# Side-chain choices for an antibody against acyl carrier protein

The target is a bacterial acyl carrier protein: MTNEEIIEKIRTTLAEEFEVDVETIQPDAPLIETLEMDSLDFVDMVVLIEQNFGFTVNGNDFVNIKTFQDFYDFIIEHLDKPNDGMEG

The starting binder is an antibody Fv, numbered sequentially along each chain: VH: EVQLVESGGGLVKPGGSLRLSCAASGFTFSSYLMHWVRQTPEKRLEWVATIDKFFFISYFPDSVKGRFTISRDNAKNSLYLQMNSLRAEDTAVYYCARHYLDYSDYGSQYMDVWGQGTTVTVSS VL: DIVMTQTPLSLSVTPGQPASISCKSSQRLEGPSGLDRLNWYLQKPGQSPQLLIYYASNRYSGVPDRFSGSGSGTDFTLKISRVEAEDVGVYYCMQYRRRPYTFGGGTKVEIK

Here is the predicted structure of the unmutated complex.
Amino acid sequence: MTNEEIIEKIRTTLAEEFEVDVETIQPDAPLIETLEMDSLDFVDMVVLIEQNFGFTVNGNDFVNIKTFQDFYDFIIEHLDKPNDGMEG
Amino acid sequence: EVQLVESGGGLVKPGGSLRLSCAASGFTFSSYLMHWVRQTPEKRLEWVATIDKFFFISYFPDSVKGRFTISRDNAKNSLYLQMNSLRAEDTAVYYCARHYLDYSDYGSQYMDVWGQGTTVTVSS
Amino acid sequence: DIVMTQTPLSLSVTPGQPASISCKSSQRLEGPSGLDRLNWYLQKPGQSPQLLIYYASNRYSGVPDRFSGSGSGTDFTLKISRVEAEDVGVYYCMQYRRRPYTFGGGTKVEIK
């Protein structure tokens, strides 16, 4: 997947699961406030990440995530992808 | 042995203030999200406050928002509830409760251990 | 606010007979993982609440297997296959899907 495909997958997944308009999910918007999250929602976020991207996170991984762009960067950095699948 | 012990309850007049404490032992306190839950004289259970282990963010229902403050001191294994502008409807037994969270384990979250409670009576 | 409605309000049971308690929510309780954010508690006389069931159907550690939870979405049931004297108390369901977290009004279980 390309970075743009990853970001769009994140945006649509979060909008659906947290029942918000996808248009509110903007790069500079605050993650916690926009999704109205608490620590219980972070447990579900861990589940969503594992289901959609196949890696495990812990609570300390979220310490530096403030905006959606921070979240995208975190996901992308954790994915070890040589290319978006054009090389076969 | 996992233990939560509340203290600081008592009789207070309307408009007064009270500070509740909850002493934790037998587990890694800093790893848990913590709640205050109260039980009214009618035996209804009402959620009062949560303090998140994550960013130490706190949450309150509208009935107490702006009047109550929750805090924790992980070095002392202690949870606190500062109650200001108390009203008769705040009369209750106040429990602290821990909430297990495991971010690496699907669906592993539950509010499991409650303290014995401390009684707050707001009466003129 | 999510309203949690428990029925019956009280239940008088012959020892060894089954008991069933209903909890209905005004909104669906499944989170993003698909798991229902519903717990069951027992408060024995003079005691604080103790956890019986989490995520609607998972028995908490040390809870006897005569207790079972079922249901999904908005309709949940706690069953006791054979009521014993130690099961007397008030049973509460709790949702933590959305703030404010709310409890059912309680079901008192007595032995007749």

Every structure and binding effect here is computed, not measured in a laboratory.

## The heavy-chain loops and their light-chain neighbours

Do heavy Y103S and light R99M together weaken or strengthen association with the target? They are predicted to weaken it, so the start remains the running best. Heavy Y103, in CDR-H3, lies against target F42, V43 and G59. Light R99, in CDR-L3, forms a salt bridge with target D38 and a hydrogen bond to the E36 backbone. The variant cannot be placed reliably on the target. Losing the ring, the charge or both may be responsible.

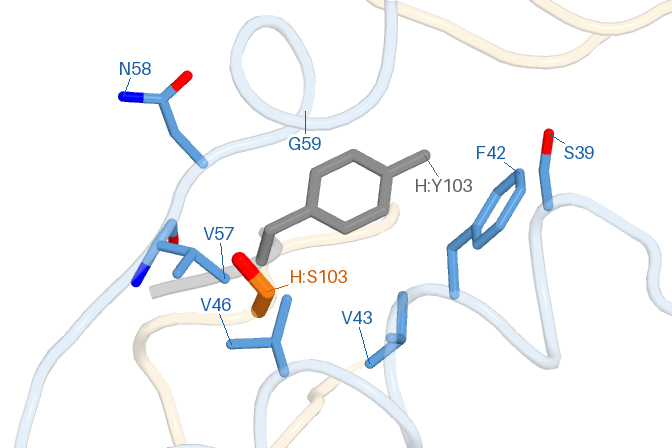
Heavy Y103S is overlaid on the earlier pose near target F42, V43 and G59, with the old side chain gray, the new one orange and target residues blue. Throughout, dashed lines are the polar contacts of just the one model drawn; the text counts only contacts that most of the models share.

Suppose a colleague expects heavy K53P with heavy I57V to bind more poorly. Would you agree? Predicted binding is in fact far stronger, and both CDR-H2 edits enter the running best. Heavy position 53 only grazes target S39 before and after, while heavy V57 brushes target M37 as well as I32. Such faint contacts do not explain the gain. Proline may stiffen the loop, but this round cannot credit either edit alone.

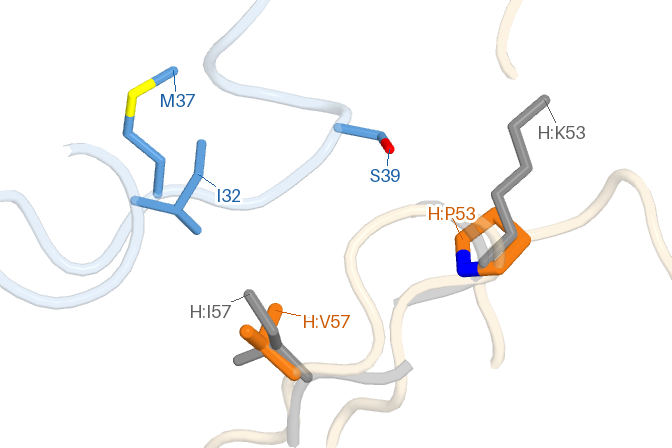
Heavy K53P and I57V appear near target I32, M37 and S39, with the old binder laid onto the new pose.

With light R37L, does the binder become less sticky? Yes, according to the prediction, and the edit is dropped. In CDR-L1, the arginine pairs with target D44 and hydrogen-bonds to the L40 backbone. Leucine can do neither and finds no lasting contact, a loss that apparently outweighs heavy V57 settling against target D38.

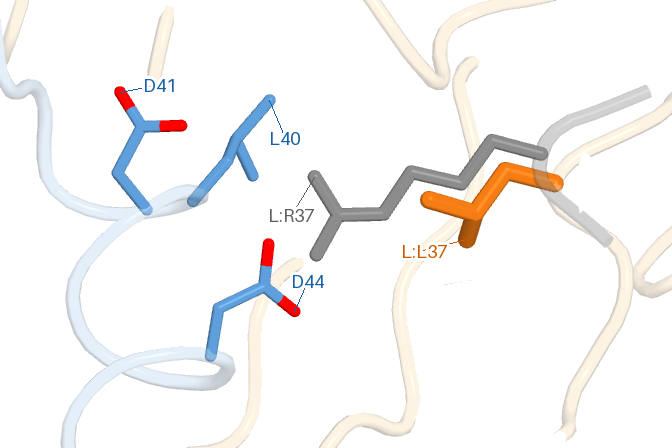
Light R37L is shown with target L40, D41 and D44.

Does heavy Y59L raise, lower or preserve binding? It lowers computed binding, so tyrosine stays. This CDR-H2 residue rests on target E36 and M37 and hydrogen-bonds to their backbones. Leucine touches target D38 instead, and heavy Y106 picks up target V47. Those contacts probably cannot replace the lost hydrogen bonds.

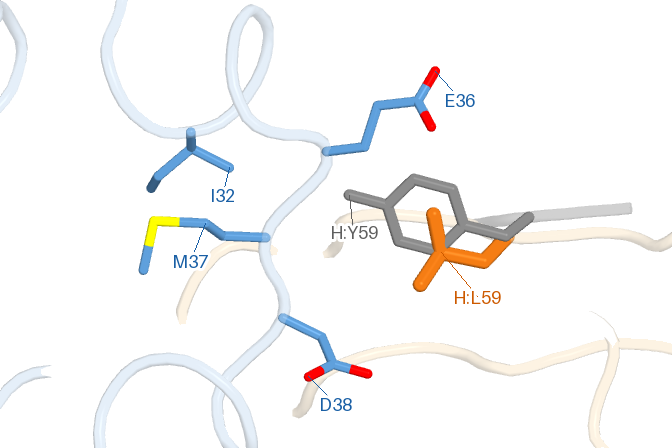
Heavy Y59L is shown with target E36, M37 and D38.

Is association weaker or stronger with heavy F55Y and light R97T? It is modelled as far weaker, and neither edit is kept. In CDR-H2, heavy position 55 keeps target I32 but trades D38 for F42. In CDR-L3, threonine loses the arginine's salt bridge to target E17, and neighbouring light R98 loses its hydrogen bond to the same residue's backbone. Releasing this acidic patch is a plausible cause, though the added hydroxyl at heavy 55 could also matter.

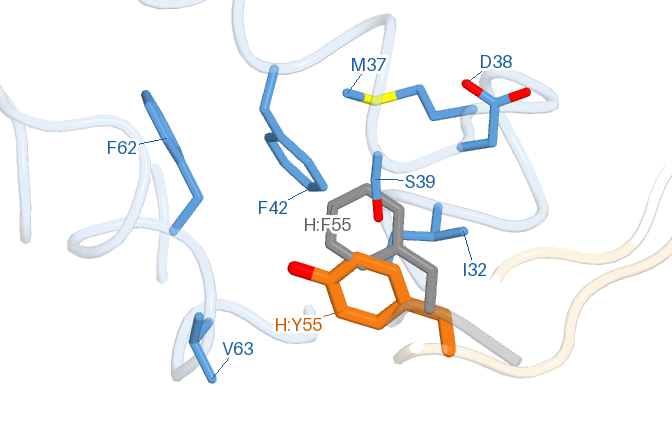
Heavy F55Y is shown with target I32, D38 and F42.

Your colleague suspects that heavy L33V binds worse than the running best. Is that so? No, predicted binding is comparable, and leucine is retained. In CDR-H1, leucine sits against target D38 and L40, whereas the shorter valine only skims S39 and L40. New contacts from heavy F55 to target M37 and heavy V57 to target D38 may compensate.

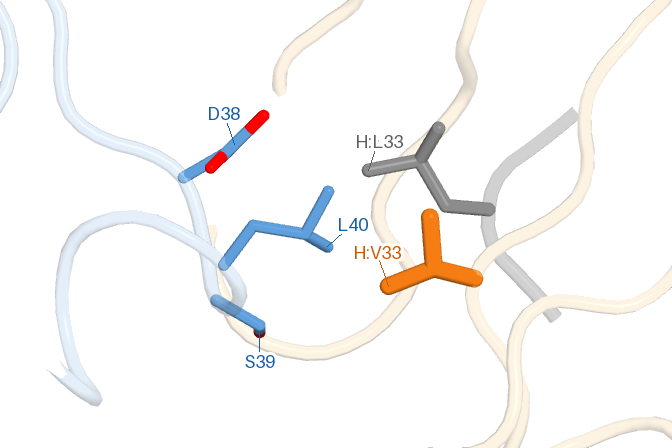
Heavy L33V is shown with target D38, S39 and L40.

## Along the target helix bearing L40 and V43

Does light R37W make the binder less sticky? No, it is computed to be about equally sticky, and the running best is unchanged. Tryptophan gives up the salt bridge to target D44 and the hydrogen bond to the L40 backbone, but lies against L40 and V43. Unlike leucine, its broad ring reaches the target, suggesting that nonpolar contact can stand in for the polar bonds.

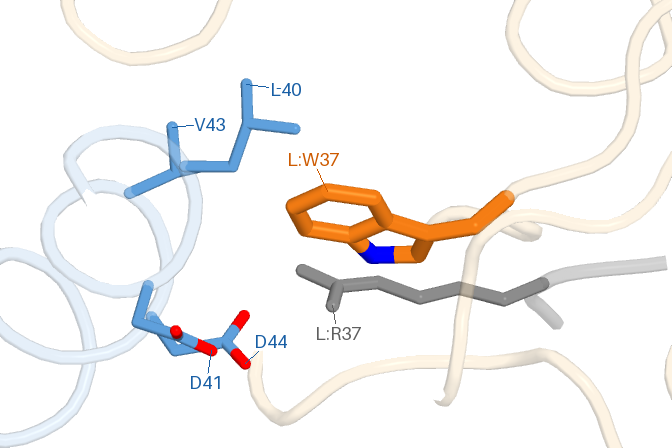
Light R37W is shown with target L40, V43 and D44.

Will heavy Q109H raise binding, lower it or preserve it? It raises predicted binding and joins the running best. In CDR-H3, glutamine touches target L40 and hydrogen-bonds to its backbone. Histidine forgoes that bond but contacts both L40 and V43. A flat ring seems to suit this hydrophobic helix face better than a flexible amide.

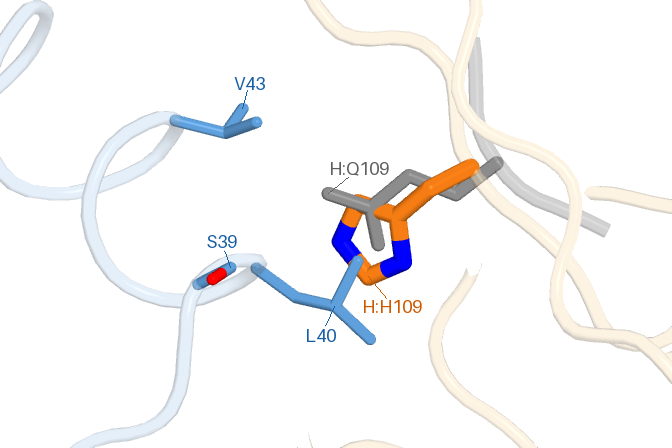
Heavy Q109H is shown with target S39, L40 and V43.

Does heavy Y106P weaken or strengthen the association? It weakens the modelled association and is set aside. The CDR-H3 tyrosine hardly reaches target V43, while proline nestles against it. Heavy Y103 also gains a hydrogen bond to target S39, and light R99 a salt bridge to target D41. These gains do not explain the decline; perhaps proline strains the loop.

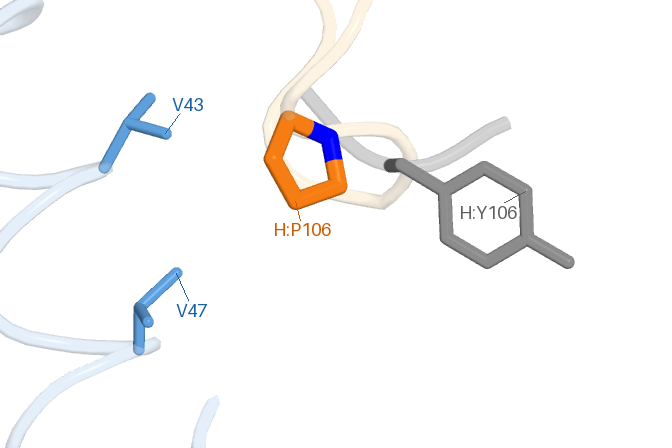
Heavy Y106P appears near target V43 and V47, with the old binder laid onto the new pose.

## The CDR-H2 and CDR-L1 flanks

A colleague thinks heavy D52Y binds more poorly. What is your opinion? The prediction agrees, by a large margin, so aspartate stays. Although close to the like charge of target D38, heavy D52 hydrogen-bonds to both the side chain and backbone of target S39. With tyrosine, no dependable bound arrangement emerges. A bulky ring probably cannot fit where the short carboxylate makes those bonds.

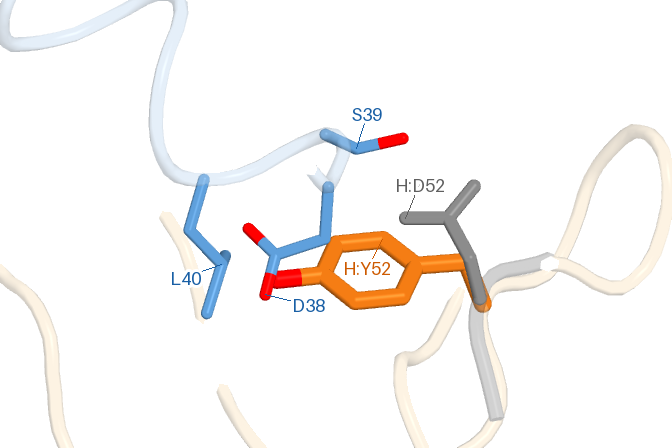
Heavy D52Y is overlaid on the earlier pose beside target D38, S39 and L40.

With heavy F55K and light P32L, is the binder less sticky? Yes, far less by computation, and both edits are discarded. Heavy F55 covers target I32, D38, S39 and F42, whereas lysine holds no steady contact. Light L32 keeps target E17, D44 and L48, exchanges V47 for F18 and M45, and moves its backbone hydrogen bond from Q51 to D44.

The whole binder shifts as well. Heavy Y103 gains contact with target V43, and heavy H109 bonds to target D44. However, heavy L33 and D52 leave target D38, and heavy Y59 loses its bond to target E36. Removing the aromatic ring may be costly, but this round cannot separate the edits.

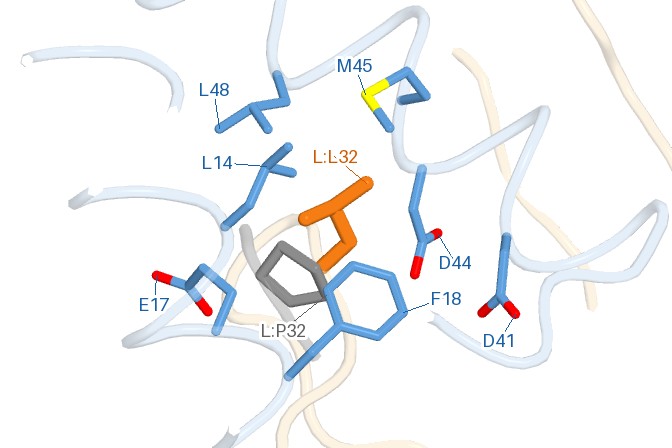
Light P32L appears near target E17, F18, D44, M45 and L48, with the old binder laid onto the new pose.

Is binding raised, lowered or preserved by light R37Y? It is predicted to rise, and the edit enters the running best. Arginine's salt bridge to target D44 gives way to a tyrosine that both hydrogen-bonds to D44 and rests against it. Tyrosine may combine a polar link, as arginine offered, with ring contact, as tryptophan did before heavy H109 was present.

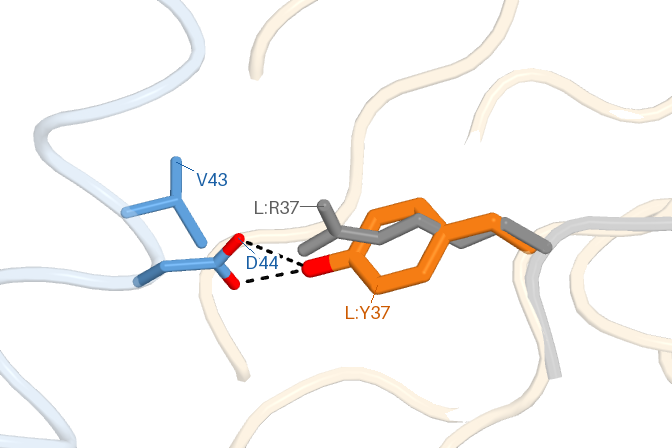
Light R37Y is shown with target V43 and D44.

Does light S33L make the association weaker or stronger? Far weaker, in the prediction, so serine stays. Both side chains contact target V47, and light R99 even gains a salt bridge to target D41. The contacts leave the loss unexplained, although this CDR-L1 position may have little room for bulk.

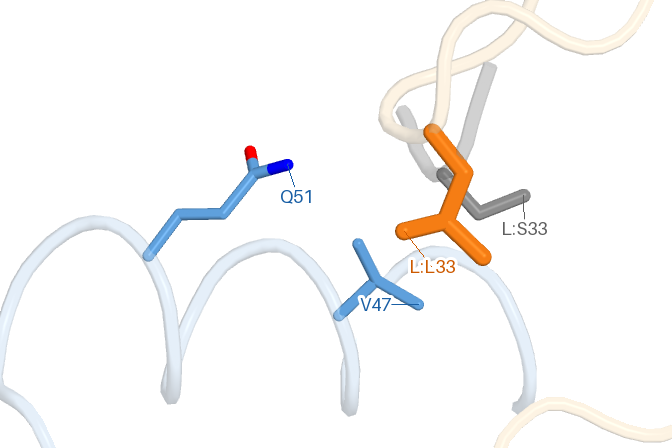
Light S33L is shown with target V47 and Q51.

Would you side with a colleague who expects poorer binding from light P32Y? Computed binding is indeed poorer, and proline is kept. It fits against target E17, D44, V47 and L48, with a backbone hydrogen bond to Q51. Tyrosine loses E17 and that bond, instead leaning on target Q51 and bonding to N52. Proline's compact, rigid ring may hold the loop in a better shape.

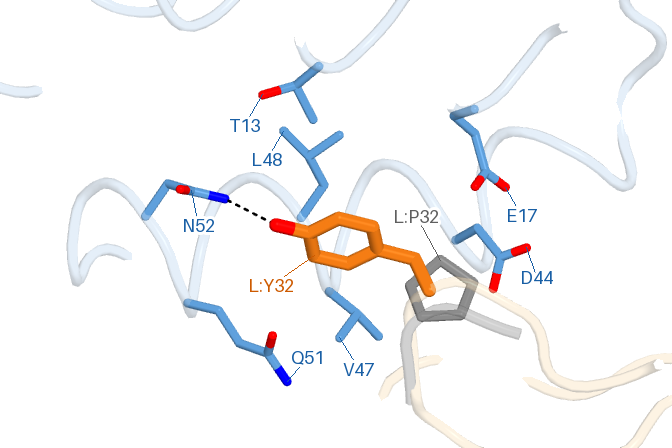
Light P32Y is shown with target E17, D44, V47, L48, Q51 and N52.

Does the binder lose stickiness with heavy F54L? No, it is expected to be about as sticky, and the running best stands. Phenylalanine just brushes target S39, and leucine sits more closely against it. This CDR-H2 side chain appears to contribute little either way.

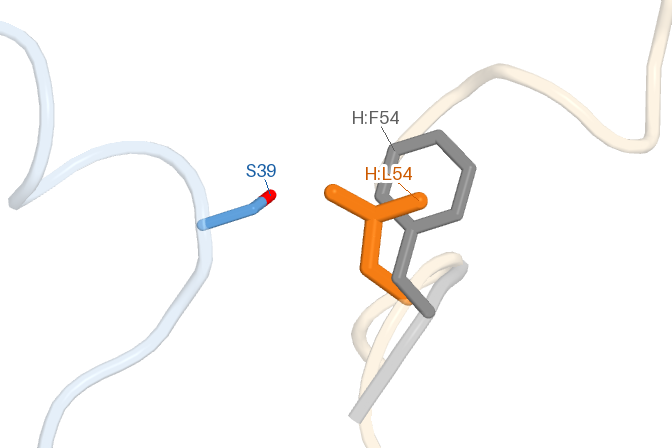
Heavy F54L is shown with target S39.

## The interface as a whole

The overall best carries heavy K53P, I57V and Q109H with light R37Y, and is predicted to bind far better than the start.

Its sequence is: VH: EVQLVESGGGLVKPGGSLRLSCAASGFTFSSYLMHWVRQTPEKRLEWVATIDPFFFVSYFPDSVKGRFTISRDNAKNSLYLQMNSLRAEDTAVYYCARHYLDYSDYGSHYMDVWGQGTTVTVSS VL: DIVMTQTPLSLSVTPGQPASISCKSSQRLEGPSGLDYLNWYLQKPGQSPQLLIYYASNRYSGVPDRFSGSGSGTDFTLKISRVEAEDVGVYYCMQYRRRPYTFGGGTKVEIK

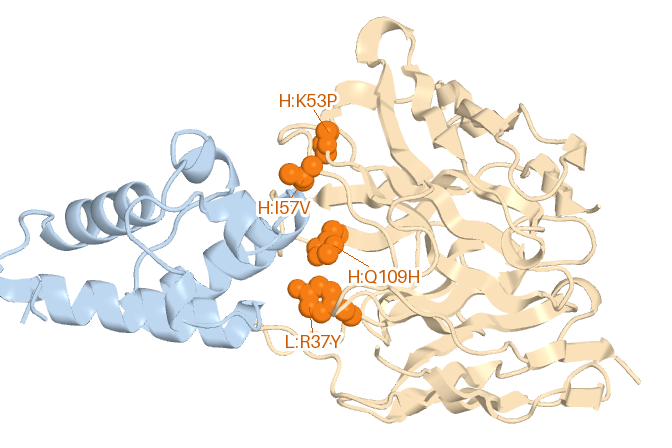
The final complex shows the target in pale blue and the binder in pale orange, with side chains that differ from the start as orange spheres.

So what does this target want? Around target E36 to S39, the predictions favor hydrogen bonds from a short heavy D52 and from heavy Y59, with the heavy P53 and V57 pair nearby. Over target L40, F42 and V43, they favor rings and nonpolar side chains: heavy H109, alongside heavy L33, F55, H99, L101 and Y103. Target D44 is best met by tyrosine at light 37. Light R97, R98 and R99 pair with target E17, E19 and D38, though no round isolates these arginines, heavy F55 or heavy Y103.

The predictions tolerate valine at heavy 33 and leucine at heavy 54. They argue against enlarging heavy D52, light P32 or light S33, placing proline at heavy 106, or putting leucine where heavy 59 and light 37 make polar bonds.